# Mutations in a minibinder modelled against a Sulfurihydrogenibium metallophosphoesterase

The target was a metallophosphoesterase from Sulfurihydrogenibium.

Target sequence: MRIVFISDLHSNIYAVEALKKDLKKRSVDKIICLGDIVGYGANPVEVVEWVKENCDLSLRGNHDTLVSNAEPIDMHNPYTLKAAFYNSEVLEDKHKEFLRSLEKDYEDDEMVLTHDEPCIPGSMI

Starting binder sequence: QNIIEARNPYDDDPEFYAEVDLNEKKVYIKDSDGDVYGVFEYNLNPNTERSQIFRADIGDYEVFVYIYRDEDDDVDVLIYEMPR

Co-folded model of the target and the binder:
Amino acid sequence: MRIVFISDLHSNIYAVEALKKDLKKRSVDKIICLGDIVGYGANPVEVVEWVKENCDLSLRGNHDTLVSNAEPIDMHNPYTLKAAFYNSEVLEDKHKEFLRSLEKDYEDDEMVLTHDEPCIPGSMI
Amino acid sequence: QNIIEARNPYDDDPEFYAEVDLNEKKVYIKDSDGDVYGVFEYNLNPNTERSQIFRADIGDYEVFVYIYRDEDDDVDVLIYEMPR
Repeated sequence: MRIVFISDLHSNIYAVEALKKDLKKRSVDKIICLGDIVGYGANPVEVVEWVKENCDLSLRGNHDTLVSNAEPIDMHNPYTLKAAFYNSEVLEDKHKEFLRSLEKDYEDDEMVLTHDEPCIPGSMI
Repeated sequence: QNIIEARNPYDDDPEFYAEVDLNEKKVYIKDSDGDVYGVFEYNLNPNTERSQIFRADIGDYEVFVYIYRDEDDDVDVLIYEMPR
């Protein structure tokens, strides 16, 4: 089994496009996103939809939590707040519901996953 | 109290301040003279919307207000000003 871990797409469609090119080179069984699906980039809808359709498991990061109103965040970065404002204006309710549904961590018999800073790139790459 | 003043954690001497009226459920963006530059109506539903972000263009600044319910379910508010 080959699992690819991705994170911190930050609404950046060019990051998704680069990832898709790398995935074509390999046989991948699962893709797991560790969070911050939305963020500073200009394309939150496209990135959220790609993650929803292509990742077997996704976690919620701070940007995702703020945009989806999943819970209050102790806000220390005004640029994160600015990004969340513009992402919220562009995203539909179904996208925010998807982000809100995600857990902040995951654990089973084989692995313990959390959203970390900095992000961890996928293992196949 | 029914009035909460927003803090700017990044600036000791900001151009703009925020004041929350808990009865009206409104946020006022003011300067030090008390002149009002923006008014926002908020609704912090504990089940569906625990925070809101408001934005205004005021002079040479972009101003953001983050209003939320904290862990004790009390309303709190932060304000940031950034050059446009």

All structures and binding outcomes described here were predicted by computation, and none was measured in an assay.

## The binder's sheet and an adjoining loop

Were the binder to take on Y66W, the predicted result would be a loss of binding. Binder Y66 lay against target L66, M75 and L81 and hydrogen-bonded to the backbone of I73. Tryptophan touched target I73 but gave up that bond and the M75 contact, suggesting that its larger ring could not replace tyrosine's hydroxyl.

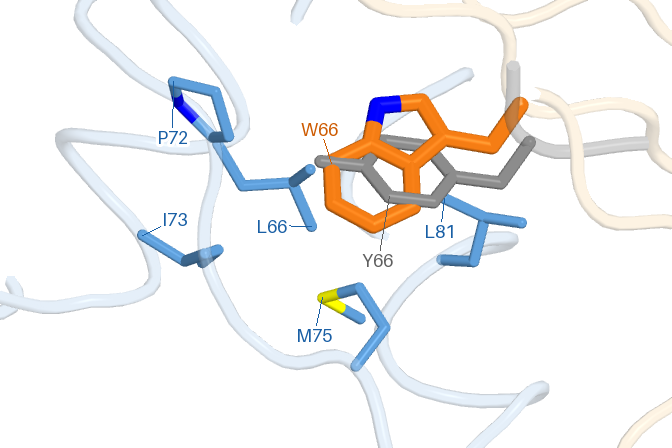
Y66W beside target L66, I73, M75 and L81, with the old side chain gray, the new one orange and target residues blue. The close-ups each come from a single predicted structure, whose polar contacts are dashed; the text goes by what most predictions agree on, which may be fewer bonds.

M82A left predicted binding essentially unmoved and was not retained. Methionine had rested on target P78, Y79 and K82, whereas alanine made no lasting contact. The hydrogen bond to the target M75 backbone passed from binder Y80 to Y10, which may have been part of a compensating adjustment.

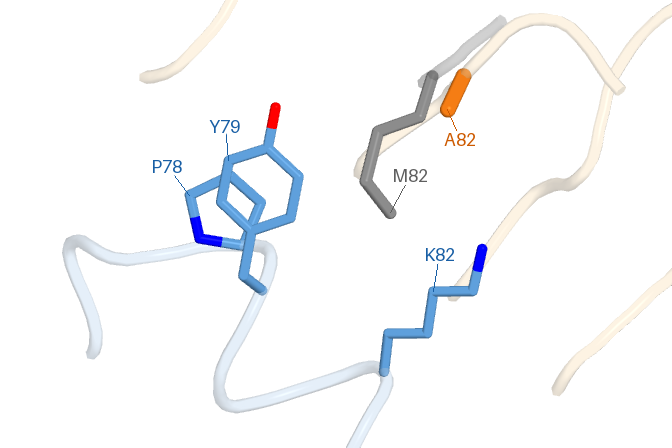
M82A with target P78, Y79 and K82.

R50D/I53F was likely a large setback in binding, as the model could not place the variant reliably. Binder R50 had touched target P72, and I53 had nestled among L66, L81, A84 and F85. Aspartate near the acidic target E71, or an oversized ring at binder position 53, could have been responsible.

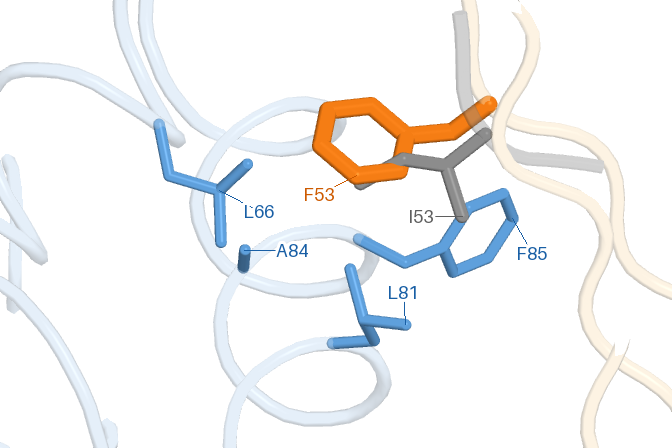
I53F with target L66, L81, A84 and F85.

The F40L variant's predicted affinity rose above that of the starting binder, and it became the working design. Neither side chain at this strand position consistently reached the target, and binder I53 lost touch with target L66. The contacts did not explain the gain.

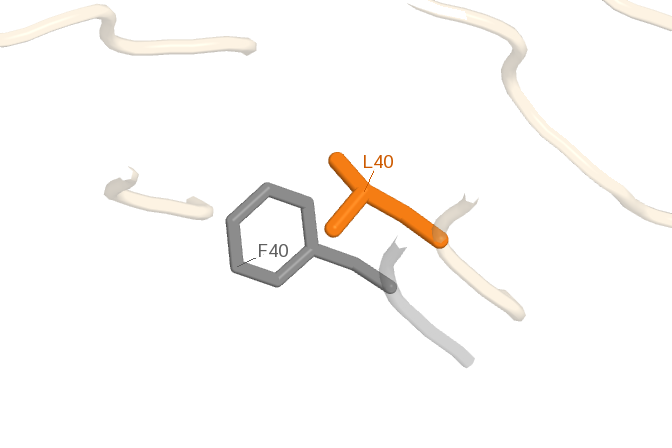
F40L, with no target residue near enough to be drawn.

## The aromatic strand

Variant Y66W/D72N, modelled against the target, showed a large loss in affinity. Tryptophan again lacked the target I73 hydrogen bond and M75 contact, while binder position 72 stayed clear of the target. The binder also shifted, and target D74 lost its salt bridge with binder R7 and its contacts with Y68.

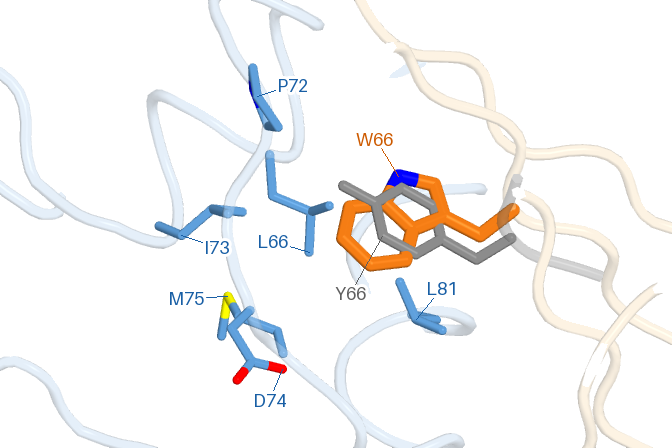
Y66W with target L66, I73, D74, M75 and L81.

Y66K/M82F, when placed in the working design, shifted predicted binding very unfavorably and left no dependable binding geometry. Lysine would have put a charge among the nonpolar target L66, M75 and L81, a plausible cause, although the rigid ring at binder position 82 may have contributed.

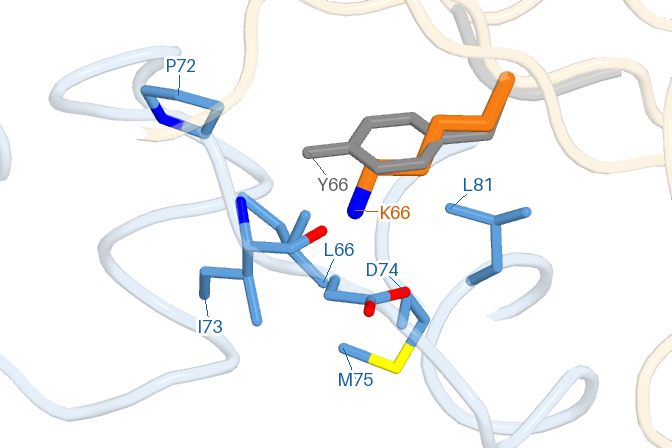
Y66K, laid onto the earlier design's pose, with target L66, I73, M75 and L81.

Were the working design to take on Y66W alone, the expected result would be a severe loss of binding. The model found no trustworthy placement for this variant. D72N was therefore not needed for a large loss in the F40L background.

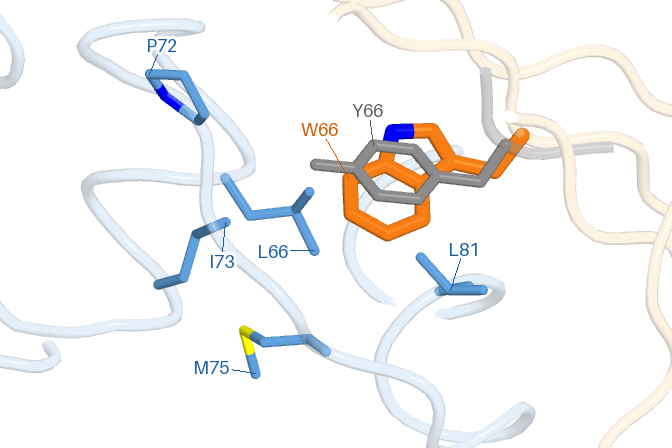
Y66W with target L66, P72, I73, M75 and L81.

F64Y/Y68W pushed predicted binding upward, and both mutations entered the working design. Binder Y64 lay on target K82 and F85 as phenylalanine had, although binder R55 and E62 stopped hydrogen-bonding to target Y86. Binder W68 kept tyrosine's packing against target P72 and D74 without its hydrogen bond to D74. A broader ring over the proline may have helped, but this variant could not separate the mutations.

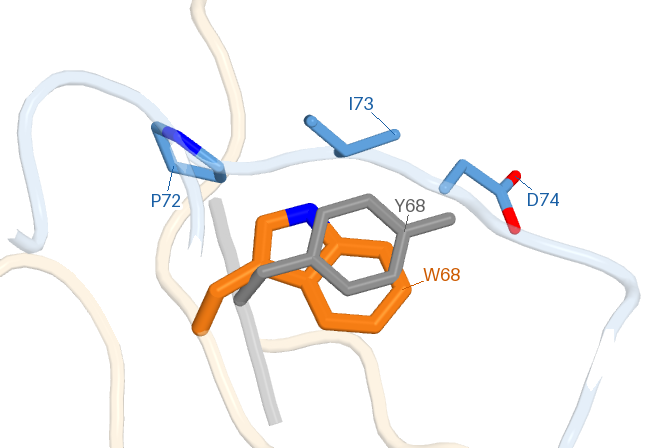
Y68W with target P72, I73 and D74.

## The flanking loop and neighboring strands

R50T/M82Q was predicted to be a major setback. Binder R50 had hydrogen-bonded to the target A70 backbone and lain along E71 and P72, of which threonine reached only P72. Glutamine kept target K82 but let go of P78 and Y79, and binder R7 lost its salt bridge. Since alanine had earlier been tolerated at position 82, losing arginine's reach was a reasonable but unproven explanation.

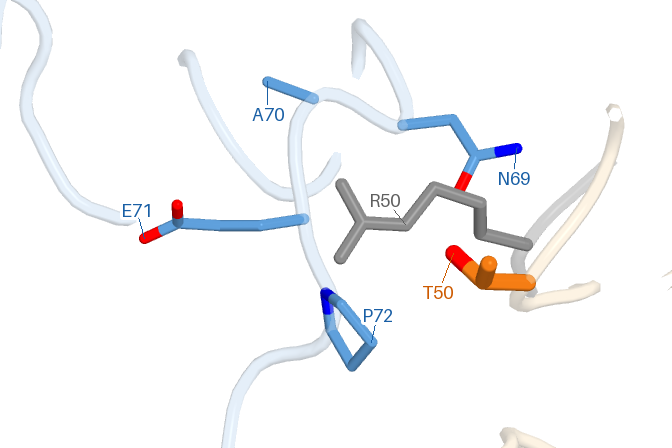
R50T with target N69, A70, E71 and P72.

The F54V/D76N variant's computed affinity sank far below that of the working design. Binder F54 had only grazed target F85, and D76 had sat near the like charge of target D74; neither replacement made a stable contact. Removing a repulsion would ordinarily help, so the contacts left the loss unexplained. Valine might have supported the binder's fold less well.

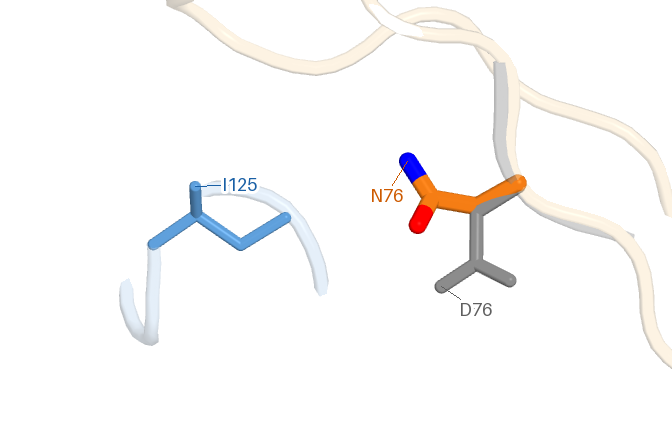
D76N near target I125, with the old binder laid onto the new pose.

Variant Y66F, evaluated against the target, gave a large predicted loss in affinity. Phenylalanine preserved the packing on target L66 and L81 but had no hydroxyl for the I73 backbone. Binder W68 also came away from target P72, and binder L78 from target M75. New backbone hydrogen bonds elsewhere apparently did not compensate, implying that the hydroxyl helped hold this target loop against the sheet.

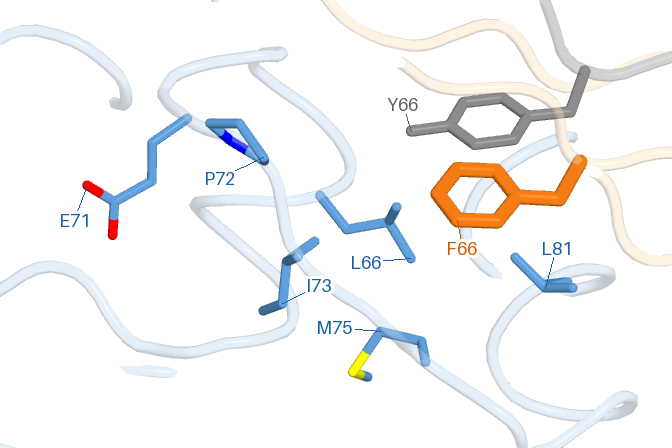
Y66F with target L66, P72, I73, M75 and L81.

Y80D, introduced into the working design, sharply weakened modelled binding. Binder Y80 had hydrogen-bonded to the target M75 backbone and covered P78 and L81, which aspartate scarcely reached. A short, charged side chain was presumably a poor partner for this nonpolar surface.

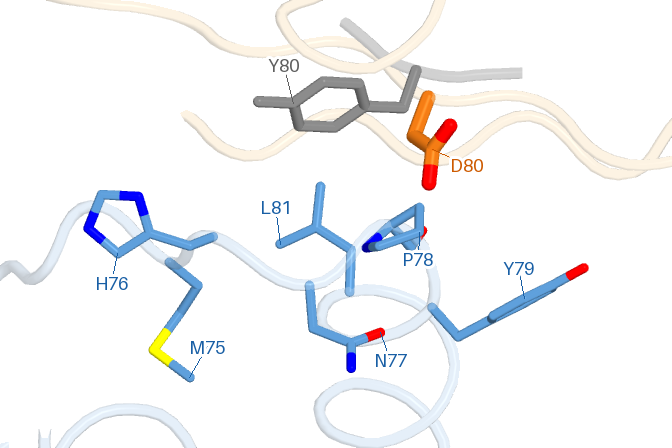
Y80D with target M75, P78 and L81.

## Binder positions 64 and 66

Were the binder to revert through Y64F, the predicted result would be an improvement in binding, and this mutation was carried forward. The ring still lay on target K82 and F85, while binder R55 and E62 regained their hydrogen bonds to target Y86. The hydroxyl had probably disturbed that polar arrangement, and the earlier paired gain could now be attributed to Y68W.

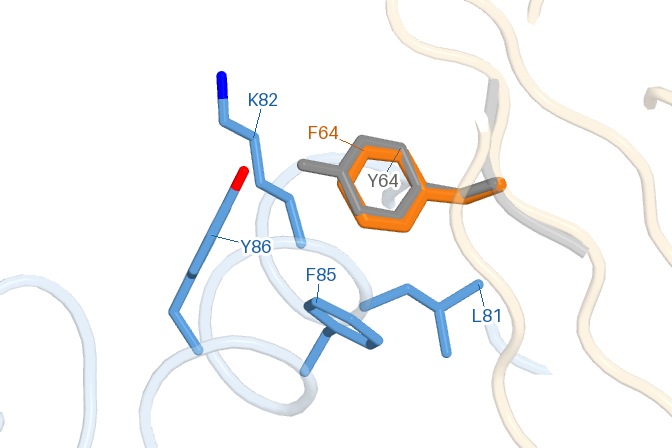
Y64F with target L81, K82, F85 and Y86.

In this new background, Y66W drove predicted binding steeply downward. No reliable complex emerged to replace the one in which tyrosine met target L66, L81 and the I73 backbone. The changes at position 68 had evidently not made tryptophan acceptable here.

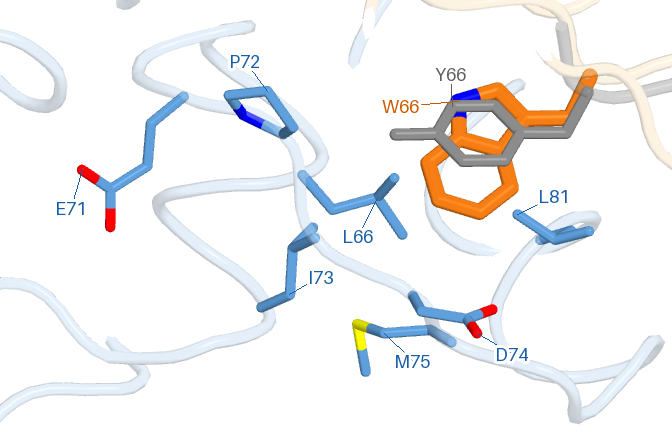
Y66W with target L66, I73, M75 and L81.

Y66W/I67L was likely another large setback for binding, again with no credible modelled placement. Binder I67 had made no persistent target contact, and rearranging its branching to leucine did not rescue the neighboring tryptophan.

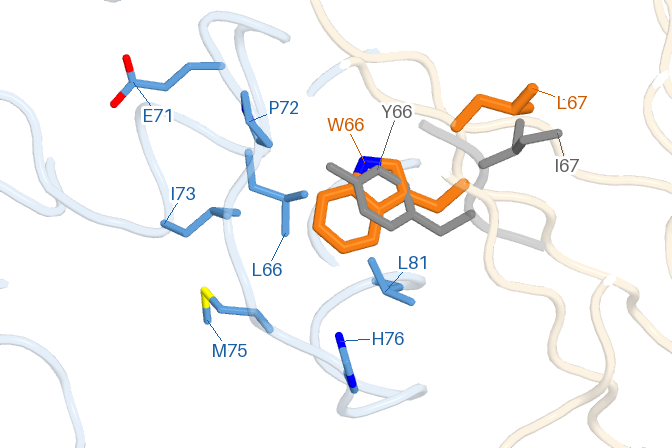
Y66W/I67L with target L66, I73, M75 and L81.

The Y66W/D76N variant's expected affinity fell far below that of the working design, and its position on the target was uncertain. Asparagine removed the binder charge that had been near target D74, but because Y66W alone behaved similarly, little could be learned about position 76.

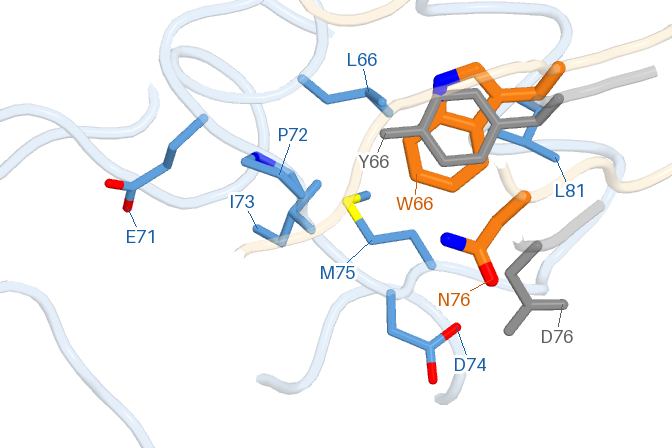
Y66W/D76N with target L66, I73, D74 and L81.

## The rim along the target loop

Variant N8D, modelled against the target, showed a steep drop in affinity. Neither residue held a direct contact, yet the surrounding binder loop was disturbed: R7, P9 and Y10 lost their respective contacts with target D74, H76 and P78. The added negative charge may have competed for R7 or altered the loop's shape.

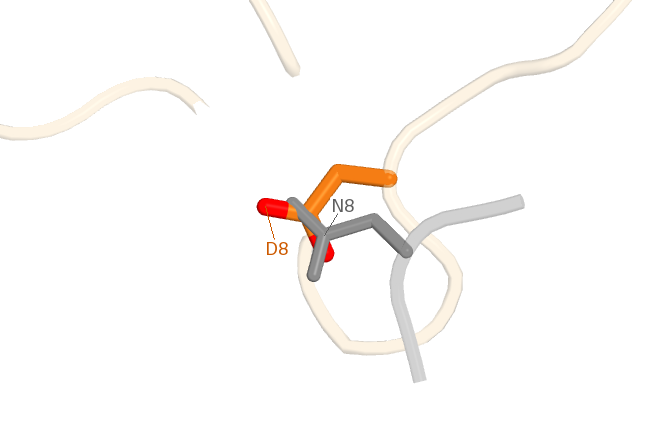
N8D, with no target residue within drawing range.

R50Y/I53V, when placed in the working design, moved predicted binding strongly in the unfavorable direction. Tyrosine spread along target N69 through P72, where arginine had touched only P72, but binder S51 lost its side-chain hydrogen bond to target N69. Valine retained target F85 and lost L81 and A84. Wider contact at the rim perhaps could not offset poorer central packing, although neither mutation was examined alone.

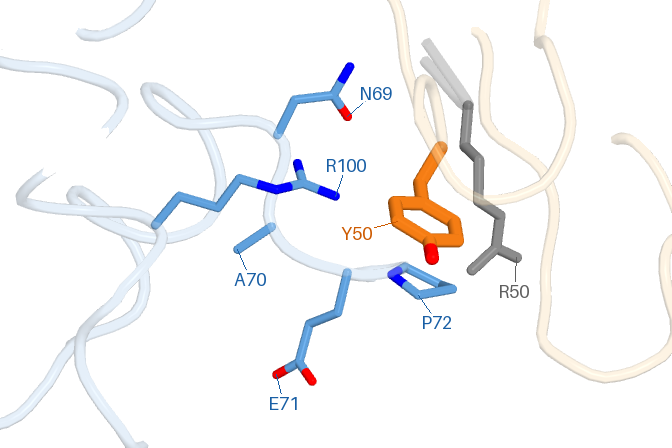
R50Y with target N69, A70, E71 and P72.

Were the binder to acquire L78E, the computed result would be a large loss of binding. Leucine had packed against target M75. Glutamate instead hydrogen-bonded to target H76 and brought a negative charge near D74, while binder R7, P9 and Y10 lost their usual contacts. Repulsion and lost nonpolar packing probably outweighed the new bond.

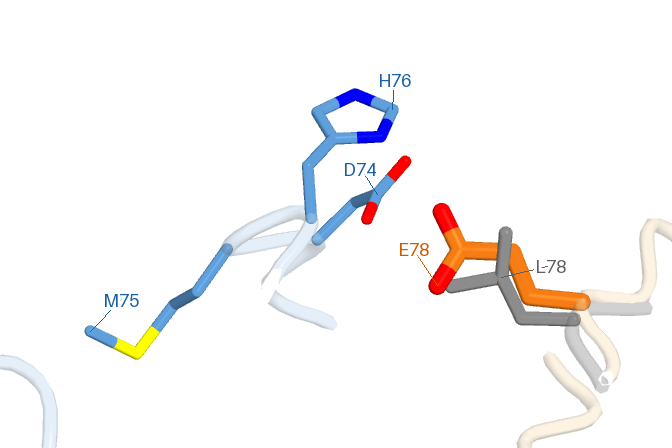
L78E with target D74, M75 and H76.

## The interface as a whole

The best design carried F40L and Y68W. It was predicted to bind far better than the starting binder, through a confidently modelled interface.

Final binder sequence: QNIIEARNPYDDDPEFYAEVDLNEKKVYIKDSDGDVYGVLEYNLNPNTERSQIFRADIGDYEVFVYIWRDEDDDVDVLIYEMPR

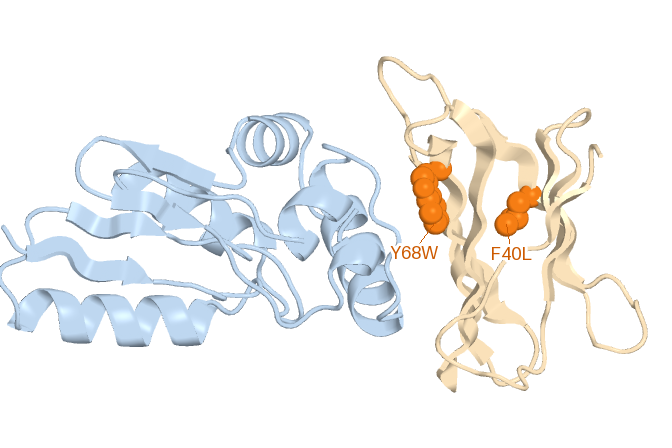
The whole final complex, with the target pale blue, the binder pale orange and side chains that differ from the start as orange spheres.

The predictions favored a nonpolar sheet face with well-placed hydroxyls. Binder Y66 and Y80 each combined packing on target L81 with a hydrogen bond to the target backbone, at I73 and M75 respectively. Tryptophan suited binder position 68 over target P72, phenylalanine suited position 64 over target K82 and F85, and leucine suited position 78 against target M75. Binder I53 completed the central packing, although it was never varied alone. Position 82 tolerated alanine, and leucine was preferred at position 40 for reasons the contacts did not reveal.

Around this center, the favored design paired binder R7 with target D74, binder S51 with target N69, and binder R55 and E62 with target Y86. The predictions argued against tryptophan or phenylalanine at binder position 66, a hydroxyl at position 64, and acidic side chains at positions 8, 78 and 80. Every variant that replaced binder R50 also fared poorly, though always alongside another mutation.